Scientist: The target is a predicted Fe-Mo cluster-binding protein of the NifX family, from Lutibacter: MELIVAITAQNRKEVFDHAGKCRNFLIYQLKDNKLVSKNLLELKKEETLHEFFHADQNVEEVKNPLLGVNILLTGGIGSGAIQKLGKFGVAAHIIEEKDPDLAIEKLLNGTLAAKKPAEHAESAGCNCSCGGGHHHH

The starting design is a 77-residue minibinder: QSSFDNILEFIEDAEKKKNLSMLQLLEDYAEAQYYKEREKIRRYYKGKKAKEKLKELEKEYEEYKKYLESLIERLSQ

A model of the two together, with the target as the first chain:
Amino acid sequence: MELIVAITAQNRKEVFDHAGKCRNFLIYQLKDNKLVSKNLLELKKEETLHEFFHADQNVEEVKNPLLGVNILLTGGIGSGAIQKLGKFGVAAHIIEEKDPDLAIEKLLNGTLAAKKPAEHAESAGCNCSCGGGHHHH
Amino acid sequence: QSSFDNILEFIEDAEKKKNLSMLQLLEDYAEAQYYKEREKIRRYYKGKKAKEKLKELEKEYEEYKKYLESLIERLSQ
Repeated sequence: MELIVAITAQNRKEVFDHAGKCRNFLIYQLKDNKLVSKNLLELKKEETLHEFFHADQNVEEVKNPLLGVNILLTGGIGSGAIQKLGKFGVAAHIIEEKDPDLAIEKLLNGTLAAKKPAEHAESAGCNCSCGGGHHHH
Repeated sequence: QSSFDNILEFIEDAEKKKNLSMLQLLEDYAEAQYYKEREKIRRYYKGKKAKEKLKELEKEYEEYKKYLESLIERLSQ
């Protein structure tokens, strides 16, 4: 069984902090808990997450090569994009590691610190009276 | 045969290695996969058939969710 992990890497070397604008992604194929391949994916401008999700189109009928991955790791991504990616089966996490290859090594050996984005939701969230309900974190 | 069977080996390896980061990613992937499959059912099926498929999907997702949650809780202590 495989996992396909994309990392935002606009300069092709370092984890990029703006997933919505990113055109270059390093695509890692993990199988049997090992890295088996690494490839570059360069999106067309209209295929970037920002342009794709804001275009006047039915995104469910338009193919986008990034939406075939399982996991997206990035230095930064907005909650709206995370939610939209989820509808395509893509889970997005924010990471602090700046070296994409090292991030994958850390993921595989259990030392990667990955942060869940603020999920769910949809709460227009203007209000952080988040006290600390058990269920919400 | 299922929307979630592709991750089972990764879950088992992550448990063996105490790989909390992988388990947390797989938890989010399972939720994303659930959401994707739910939308597909709503789009392509109607009525009683759709309800039956959604119920089956929900049951399977809840089993994987509980499994992942218990592993994450144990390893986070």

Where do they meet?

Colleague: The binder's first helix lies by the target's N-terminal strand and Asn33 loop. Its second helix crosses target Leu107 and the strand residues Ile71, Leu73 and His93, then passes Gly89 toward Glu60. All structures and outcomes here are computed, and none is measured.

Scientist: Each trial is compared with the parent, the best design so far. What happens with Phe10 to Pro, in the binder's first helix?

Colleague: Phe10 rests against target Glu2, Leu3, Leu30 and Asn33. With proline, predicted affinity decreases. Pro10 reaches only target Met1, and since proline lacks a backbone amide hydrogen, it probably disturbs the helix.

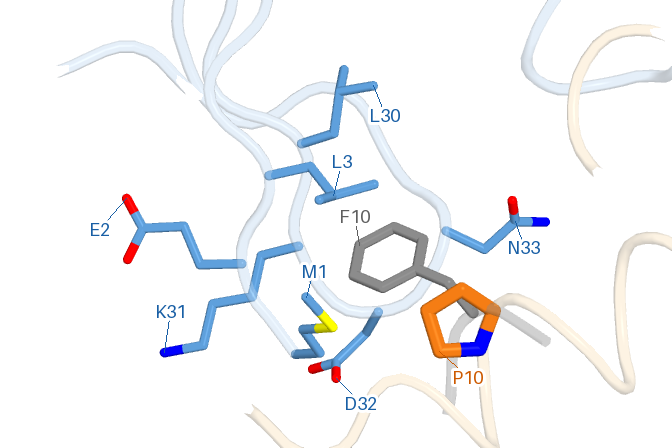
Binder Phe10 to Pro, with the old side chain gray, the new one orange, and target residues including Met1, Leu3, Leu30 and Asn33 blue. Each close-up shows one of several predicted models, with close polar atoms joined by dashes; the discussion ignores those that don't recur across predictions.

Scientist: And Tyr35 to Glu, in the second helix?

Colleague: Tyr35 has no consistent contact with the target. Predicted affinity stays about the same, so the parent stands. Glu35 just grazes target Gly86, which suggests a peripheral position.

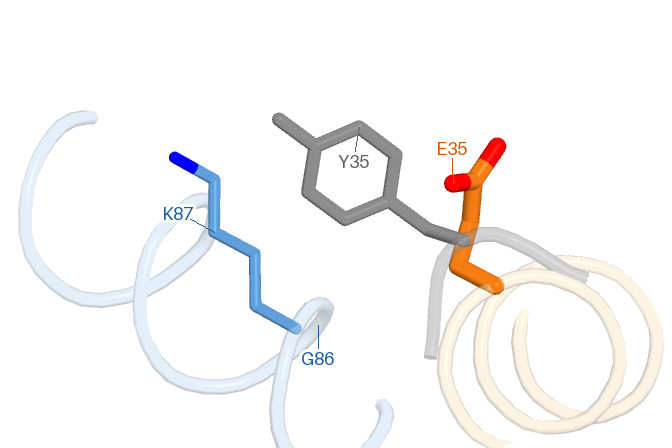
Tyr35 to Glu, with target Gly86 and Lys87.

Scientist: What about its neighbor, Lys36 to Ile?

Colleague: Lys36 lies against target Phe88 and Gly89. This substitution is predicted to weaken binding. Isoleucine touches the same residues, so the contacts don't explain the difference.

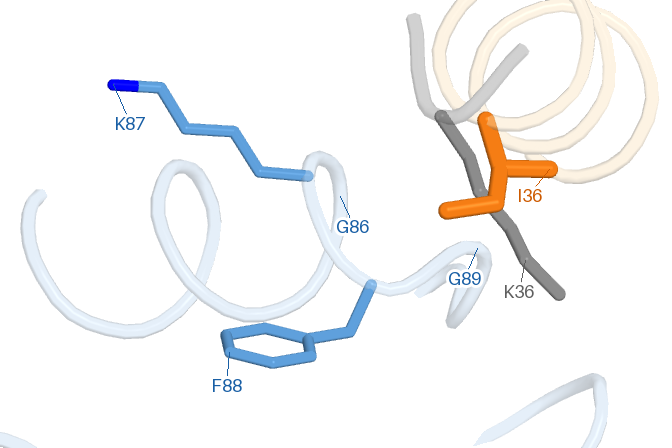
Lys36 to Ile, with target Gly86 through Gly89.

Scientist: Back in the first helix, how does Phe10 to Leu fare?

Colleague: It replaces the ring that meets target Glu2, Leu3, Leu30 and Asn33, and predicted affinity is essentially unchanged. Leu10 touches only target Met1, while binder Asn6 and Lys17 pick up target Met1 and Asn33, respectively. Leucine gives up the same ring contacts as proline, so proline's cost more likely comes from the backbone. The parent keeps Phe10.

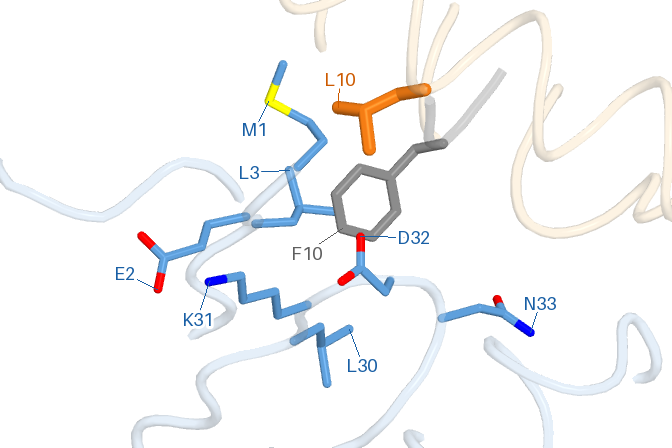
Phe10 to Leu, with target Met1, Glu2, Leu3, Leu30 and Asn33.

Scientist: What does Tyr29 to Arg do?

Colleague: Tyr29, in the second helix, leans on target Asn70. The modelled interface deteriorates. Arginine still meets Asn70, but the salt bridge from binder Glu27 to target Lys116 disappears amid other contact changes. A flexible, charged chain may cover this spot less well than a flat ring.

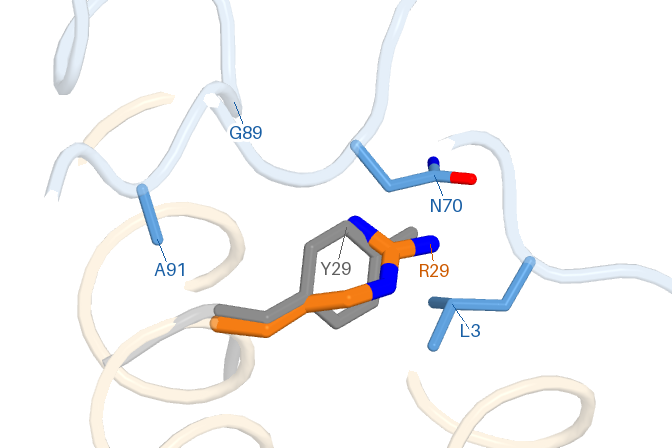
Tyr29 to Arg, with target Leu3, Asn70, Gly89 and Ala91.

Scientist: And Asn19 to Arg, in the loop between those helices?

Colleague: Asn19 hydrogen-bonds to the backbone of target Leu107 and touches target Gly110. Predicted affinity is far lower. The binder can't be placed reliably, so its new contacts are unknown. Arginine may be too long for such a close approach to the backbone.

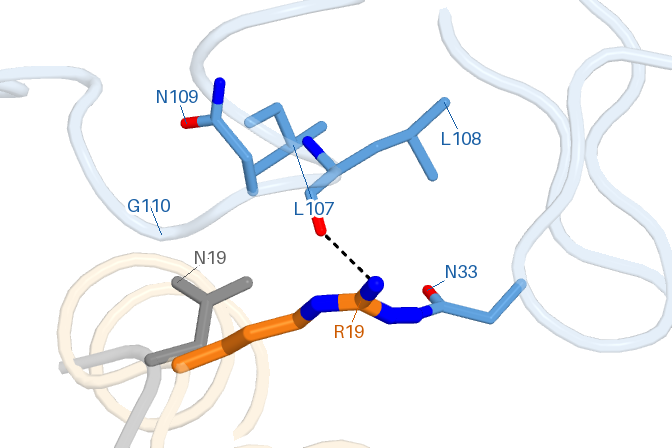
Asn19 to Arg, with target Asn33 and Leu107 through Gly110.

Scientist: How about something small there, Asn19 to Ser?

Colleague: The same contacts with target Leu107 and Gly110 are at stake. This design is also expected to be a much weaker binder, again with no dependable placement. With a longer and a shorter polar residue both faring badly, asparagine's particular reach and hydrogen-bonding geometry seem to matter.

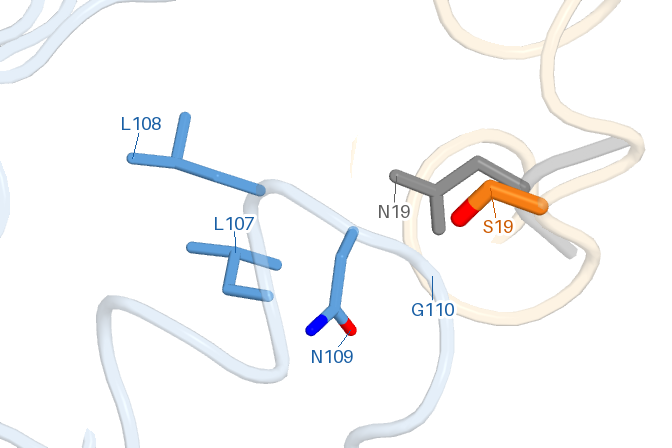
Asn19 to Ser, with target Leu107 through Gly110.

Scientist: What comes of Met22 to Tyr, early in the second helix?

Colleague: Met22 sits against target Leu107. The modelled interface deteriorates sharply. Tyrosine keeps that contact and hydrogen bonds appear elsewhere, but binder Phe10 loses target Leu30 and Asn33, and binder Asp13 also leaves Asn33. The rigid ring may push the first helix away where flexible methionine fits.

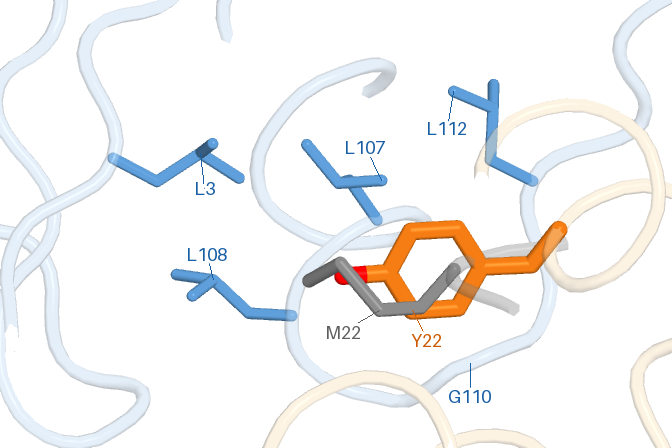
Met22 to Tyr, with target Leu3, Leu107, Leu108 and Leu112.

Scientist: And Asn6 to Lys, in the first helix?

Colleague: Asn6 only brushes target Met1 and Glu2. Predicted affinity decreases. Lys6 settles against Met1, while farther off, binder Asp28 loses its salt bridge to target Lys116 and binder Ala32 leaves target Gly86. Those losses may outweigh the gains.

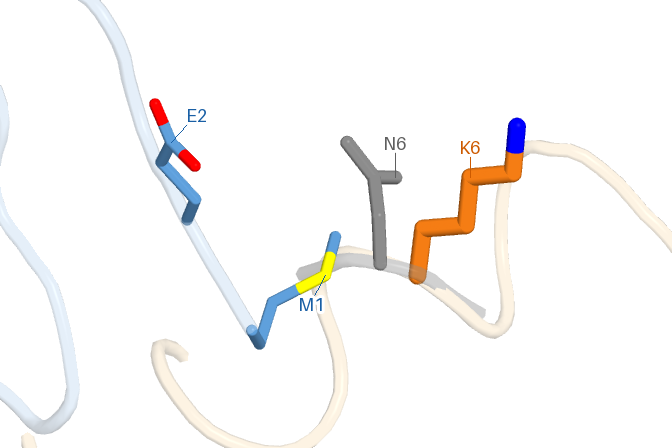
Asn6 to Lys, with target Met1 and Glu2.

Scientist: What happens with Leu25 to Pro, in the second helix?

Colleague: Leu25 nestles among target Ile71, Leu73, His93 and Leu107, a largely hydrophobic patch. Proline is predicted to weaken binding. It keeps Ile71 and His93 but misses the leucines, and binder Asp28 loses its salt bridge. Poorer filling of the patch and helix strain are both plausible causes.

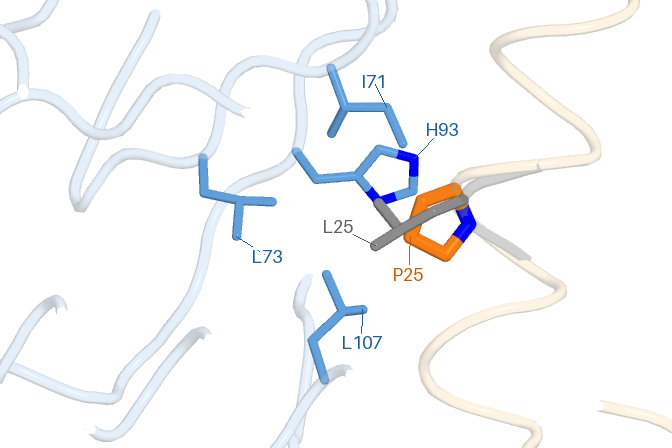
Leu25 to Pro, with target Ile71, Leu73, His93 and Leu107.

Scientist: And next door, Leu26 to Tyr?

Colleague: Leu26 makes only glancing contact with target Leu3. Predicted affinity is lower with tyrosine, which grazes target Leu107 instead. The binder shifts on the target, and its Asn19 loses the hydrogen bond to Leu107. Perhaps the original arrangement has no room for the ring.

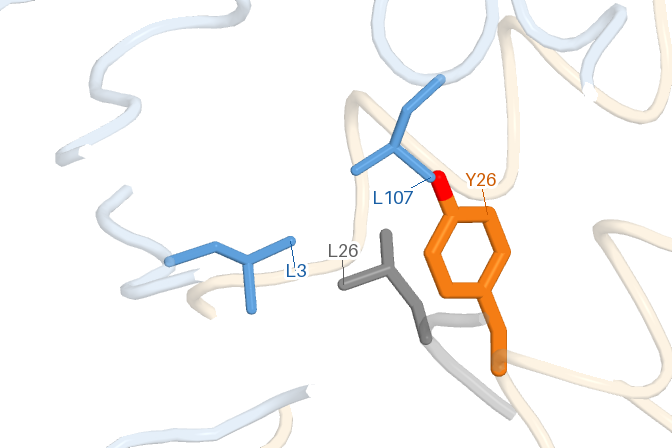
Leu26 to Tyr, with target Leu3 and Leu107.

Scientist: How does Asp13 to Glu turn out?

Colleague: Asp13, in the first helix, contacts target Asn33. The modelled interface deteriorates. Glu13 still touches Asn33, but binder Phe10 no longer does, and binder Glu27 loses its salt bridge to target Lys116. The charge is the same, so the extra length is the likely cause.

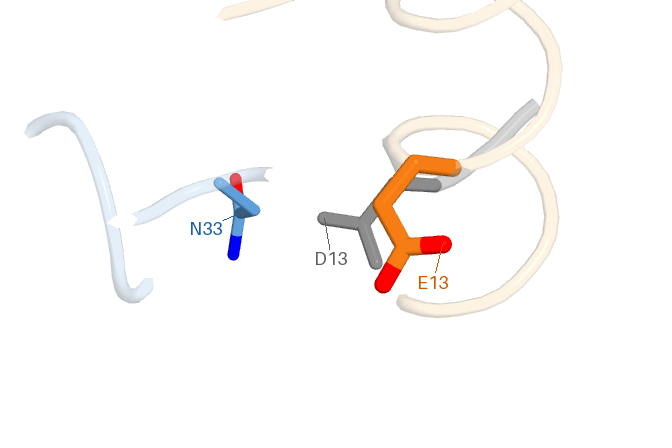
Asp13 to Glu, with target Asn33.

Scientist: What about Leu25 to Gly?

Colleague: That removes the side chain covering target Ile71, Leu73, His93 and Leu107. Predicted affinity decreases greatly, and no trustworthy bound arrangement emerges. Glycine offers the patch nothing and tends to loosen helices. Proline retains some nonpolar contact, which may be why it costs less.

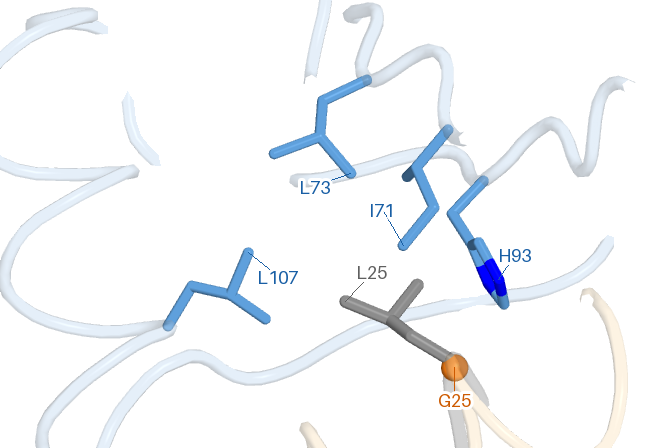
Leu25 to Gly, with target Ile71, Leu73, His93 and Leu107.

Scientist: Farther along the second helix, what does Arg43 to Leu do?

Colleague: Arg43 forms a salt bridge with target Glu60. Predicted affinity hardly moves, and the parent stays. Leu43 has no lasting target contact, so the bridge appears to add little, as is common for charge pairs exposed to water.

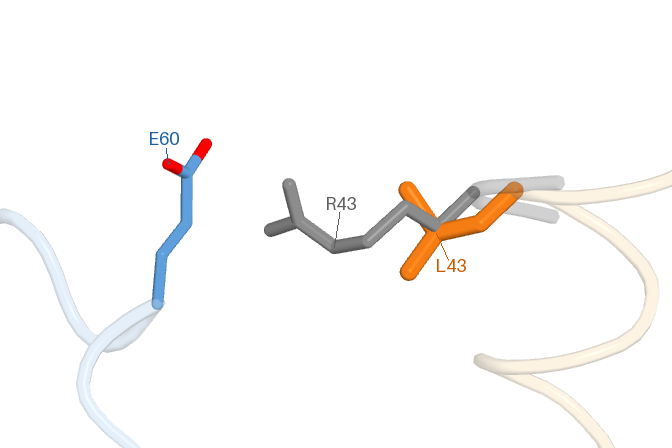
Arg43 to Leu, with target Glu60.

Scientist: And Leu26 to Thr?

Colleague: This is again the leucine that skims target Leu3. The variant is expected to be a far weaker binder. Thr26 makes no regular target contact, binder Leu25 loses target Leu73, and binder Glu27 loses its salt bridge. Taken with the tyrosine result, this suggests that leucine's size and shape help seat the helix, despite little direct contact.

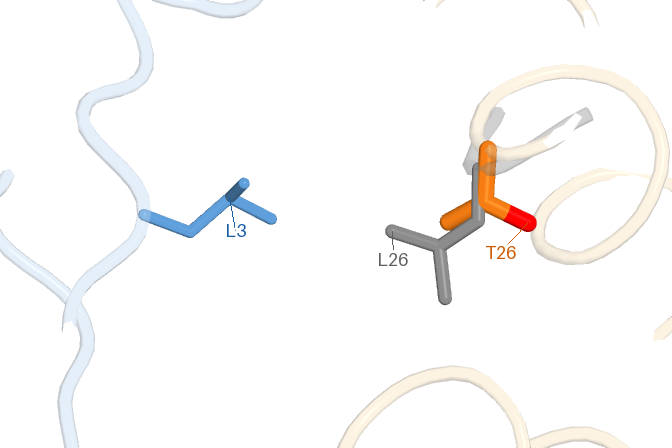
Leu26 to Thr, with target Leu3.

Scientist: What comes of Glu39 to Ile, also in the second helix?

Colleague: Glu39 has no steady partner on the target. Predicted affinity increases, and this design becomes the parent. Ile39 lies against target Lys87, probably using the hydrocarbon stretch of the lysine side chain as a nonpolar surface.

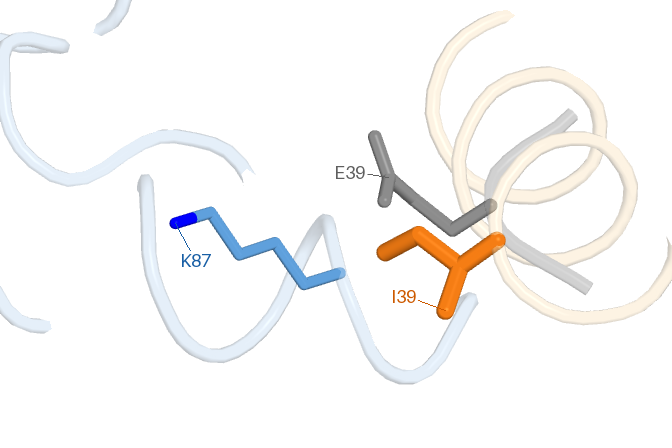
Glu39 to Ile, with target Lys87.

Scientist: With Ile39 in place, how does Tyr29 to Asn fare?

Colleague: The tyrosine rests on target Asn70. Replacing it is predicted to weaken binding greatly, even though Asn29 hydrogen-bonds to the backbone of Asn70. As with arginine, a polar side chain seems a poor replacement for the ring's broad surface.

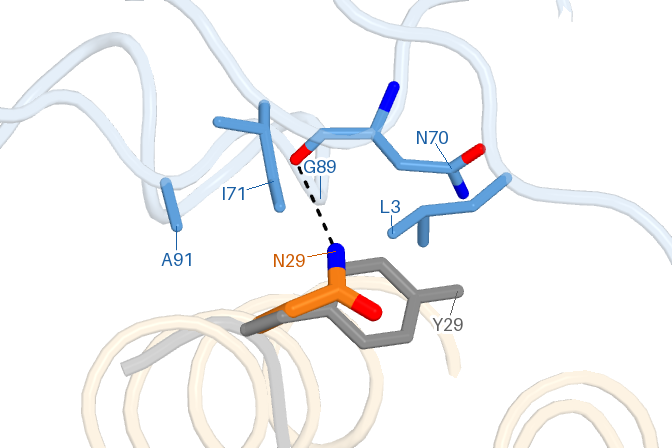
Tyr29 to Asn, with target Leu3, Asn70, Ile71, Gly89 and Ala91.

Scientist: And Tyr35 to Gln?

Colleague: In this parent, Tyr35 just reaches target Gly86. The modelled interface is about as good as before, and the substitution isn't carried forward. Glutamine touches Gly86 equally lightly, again suggesting a tolerant edge position.

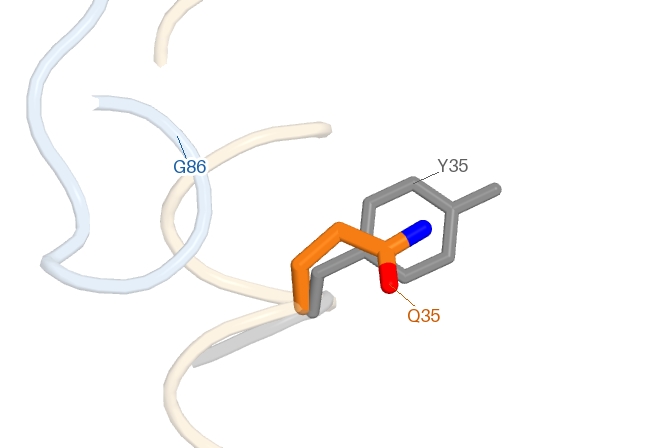
Tyr35 to Gln, with target Gly86.

Scientist: What happens with Ser21 to Pro, near the start of the second helix?

Colleague: Ser21 touches target Leu112 and hydrogen-bonds to its backbone. The modelled interface improves, making this the new parent. Pro21 gives up that bond but fits against target Gly110 and Leu112. Binder Asn19 gains a hydrogen bond to the backbone of target Leu108, binder Asn6 gains one to the backbone of target Glu2, and binder Asp5 meets target Met1. Proline is often comfortable in a helix's first turn, and here it may steady the adjoining loop.

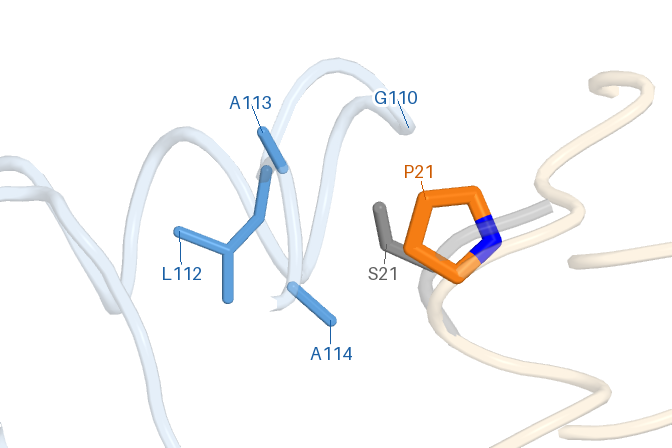
Ser21 to Pro, with target Gly110, Leu112, Ala113 and Ala114.

Scientist: Which design is best overall?

Colleague: The one carrying Glu39 to Ile and Ser21 to Pro. Its interface is modelled with confidence, and its predicted affinity is far higher than the starting design's: QSSFDNILEFIEDAEKKKNLPMLQLLEDYAEAQYYKERIKIRRYYKGKKAKEKLKELEKEYEEYKKYLESLIERLSQ

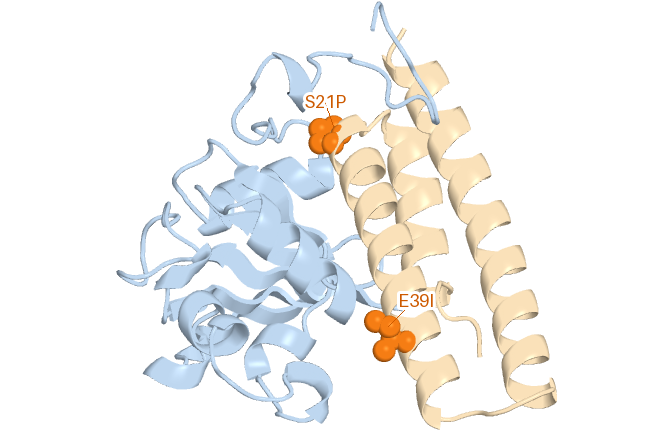
The final complex, with the target pale blue, the binder pale orange, and the substituted Pro21 and Ile39 side chains as orange spheres.

Scientist: So what does this target want from a binder?

Colleague: The predictions favor an interface built around the binder's loop and second helix. That means asparagine at 19 to hydrogen-bond with the target backbone at Leu107 and Leu108, flexible methionine at 22 against target Leu107, and leucine at 25 on the patch around target Ile71 and His93. They also favor leucine at 26, apparently as support, and a tyrosine ring at 29 over target Asn70. Proline at 21 and isoleucine at 39 add nonpolar contact on either side, while Asn6, Asp13 and Lys36 each do better than the one alternative tried.

Binder positions 35 and 43 look tolerant, and 10 accepts leucine. The predictions argue against proline within a helix at 10 or 25, glycine at 25, bulky rings at 22 or 26, threonine at 26, a longer or shorter residue at 19, and trading the ring at 29 for a charge or a hydrogen bond.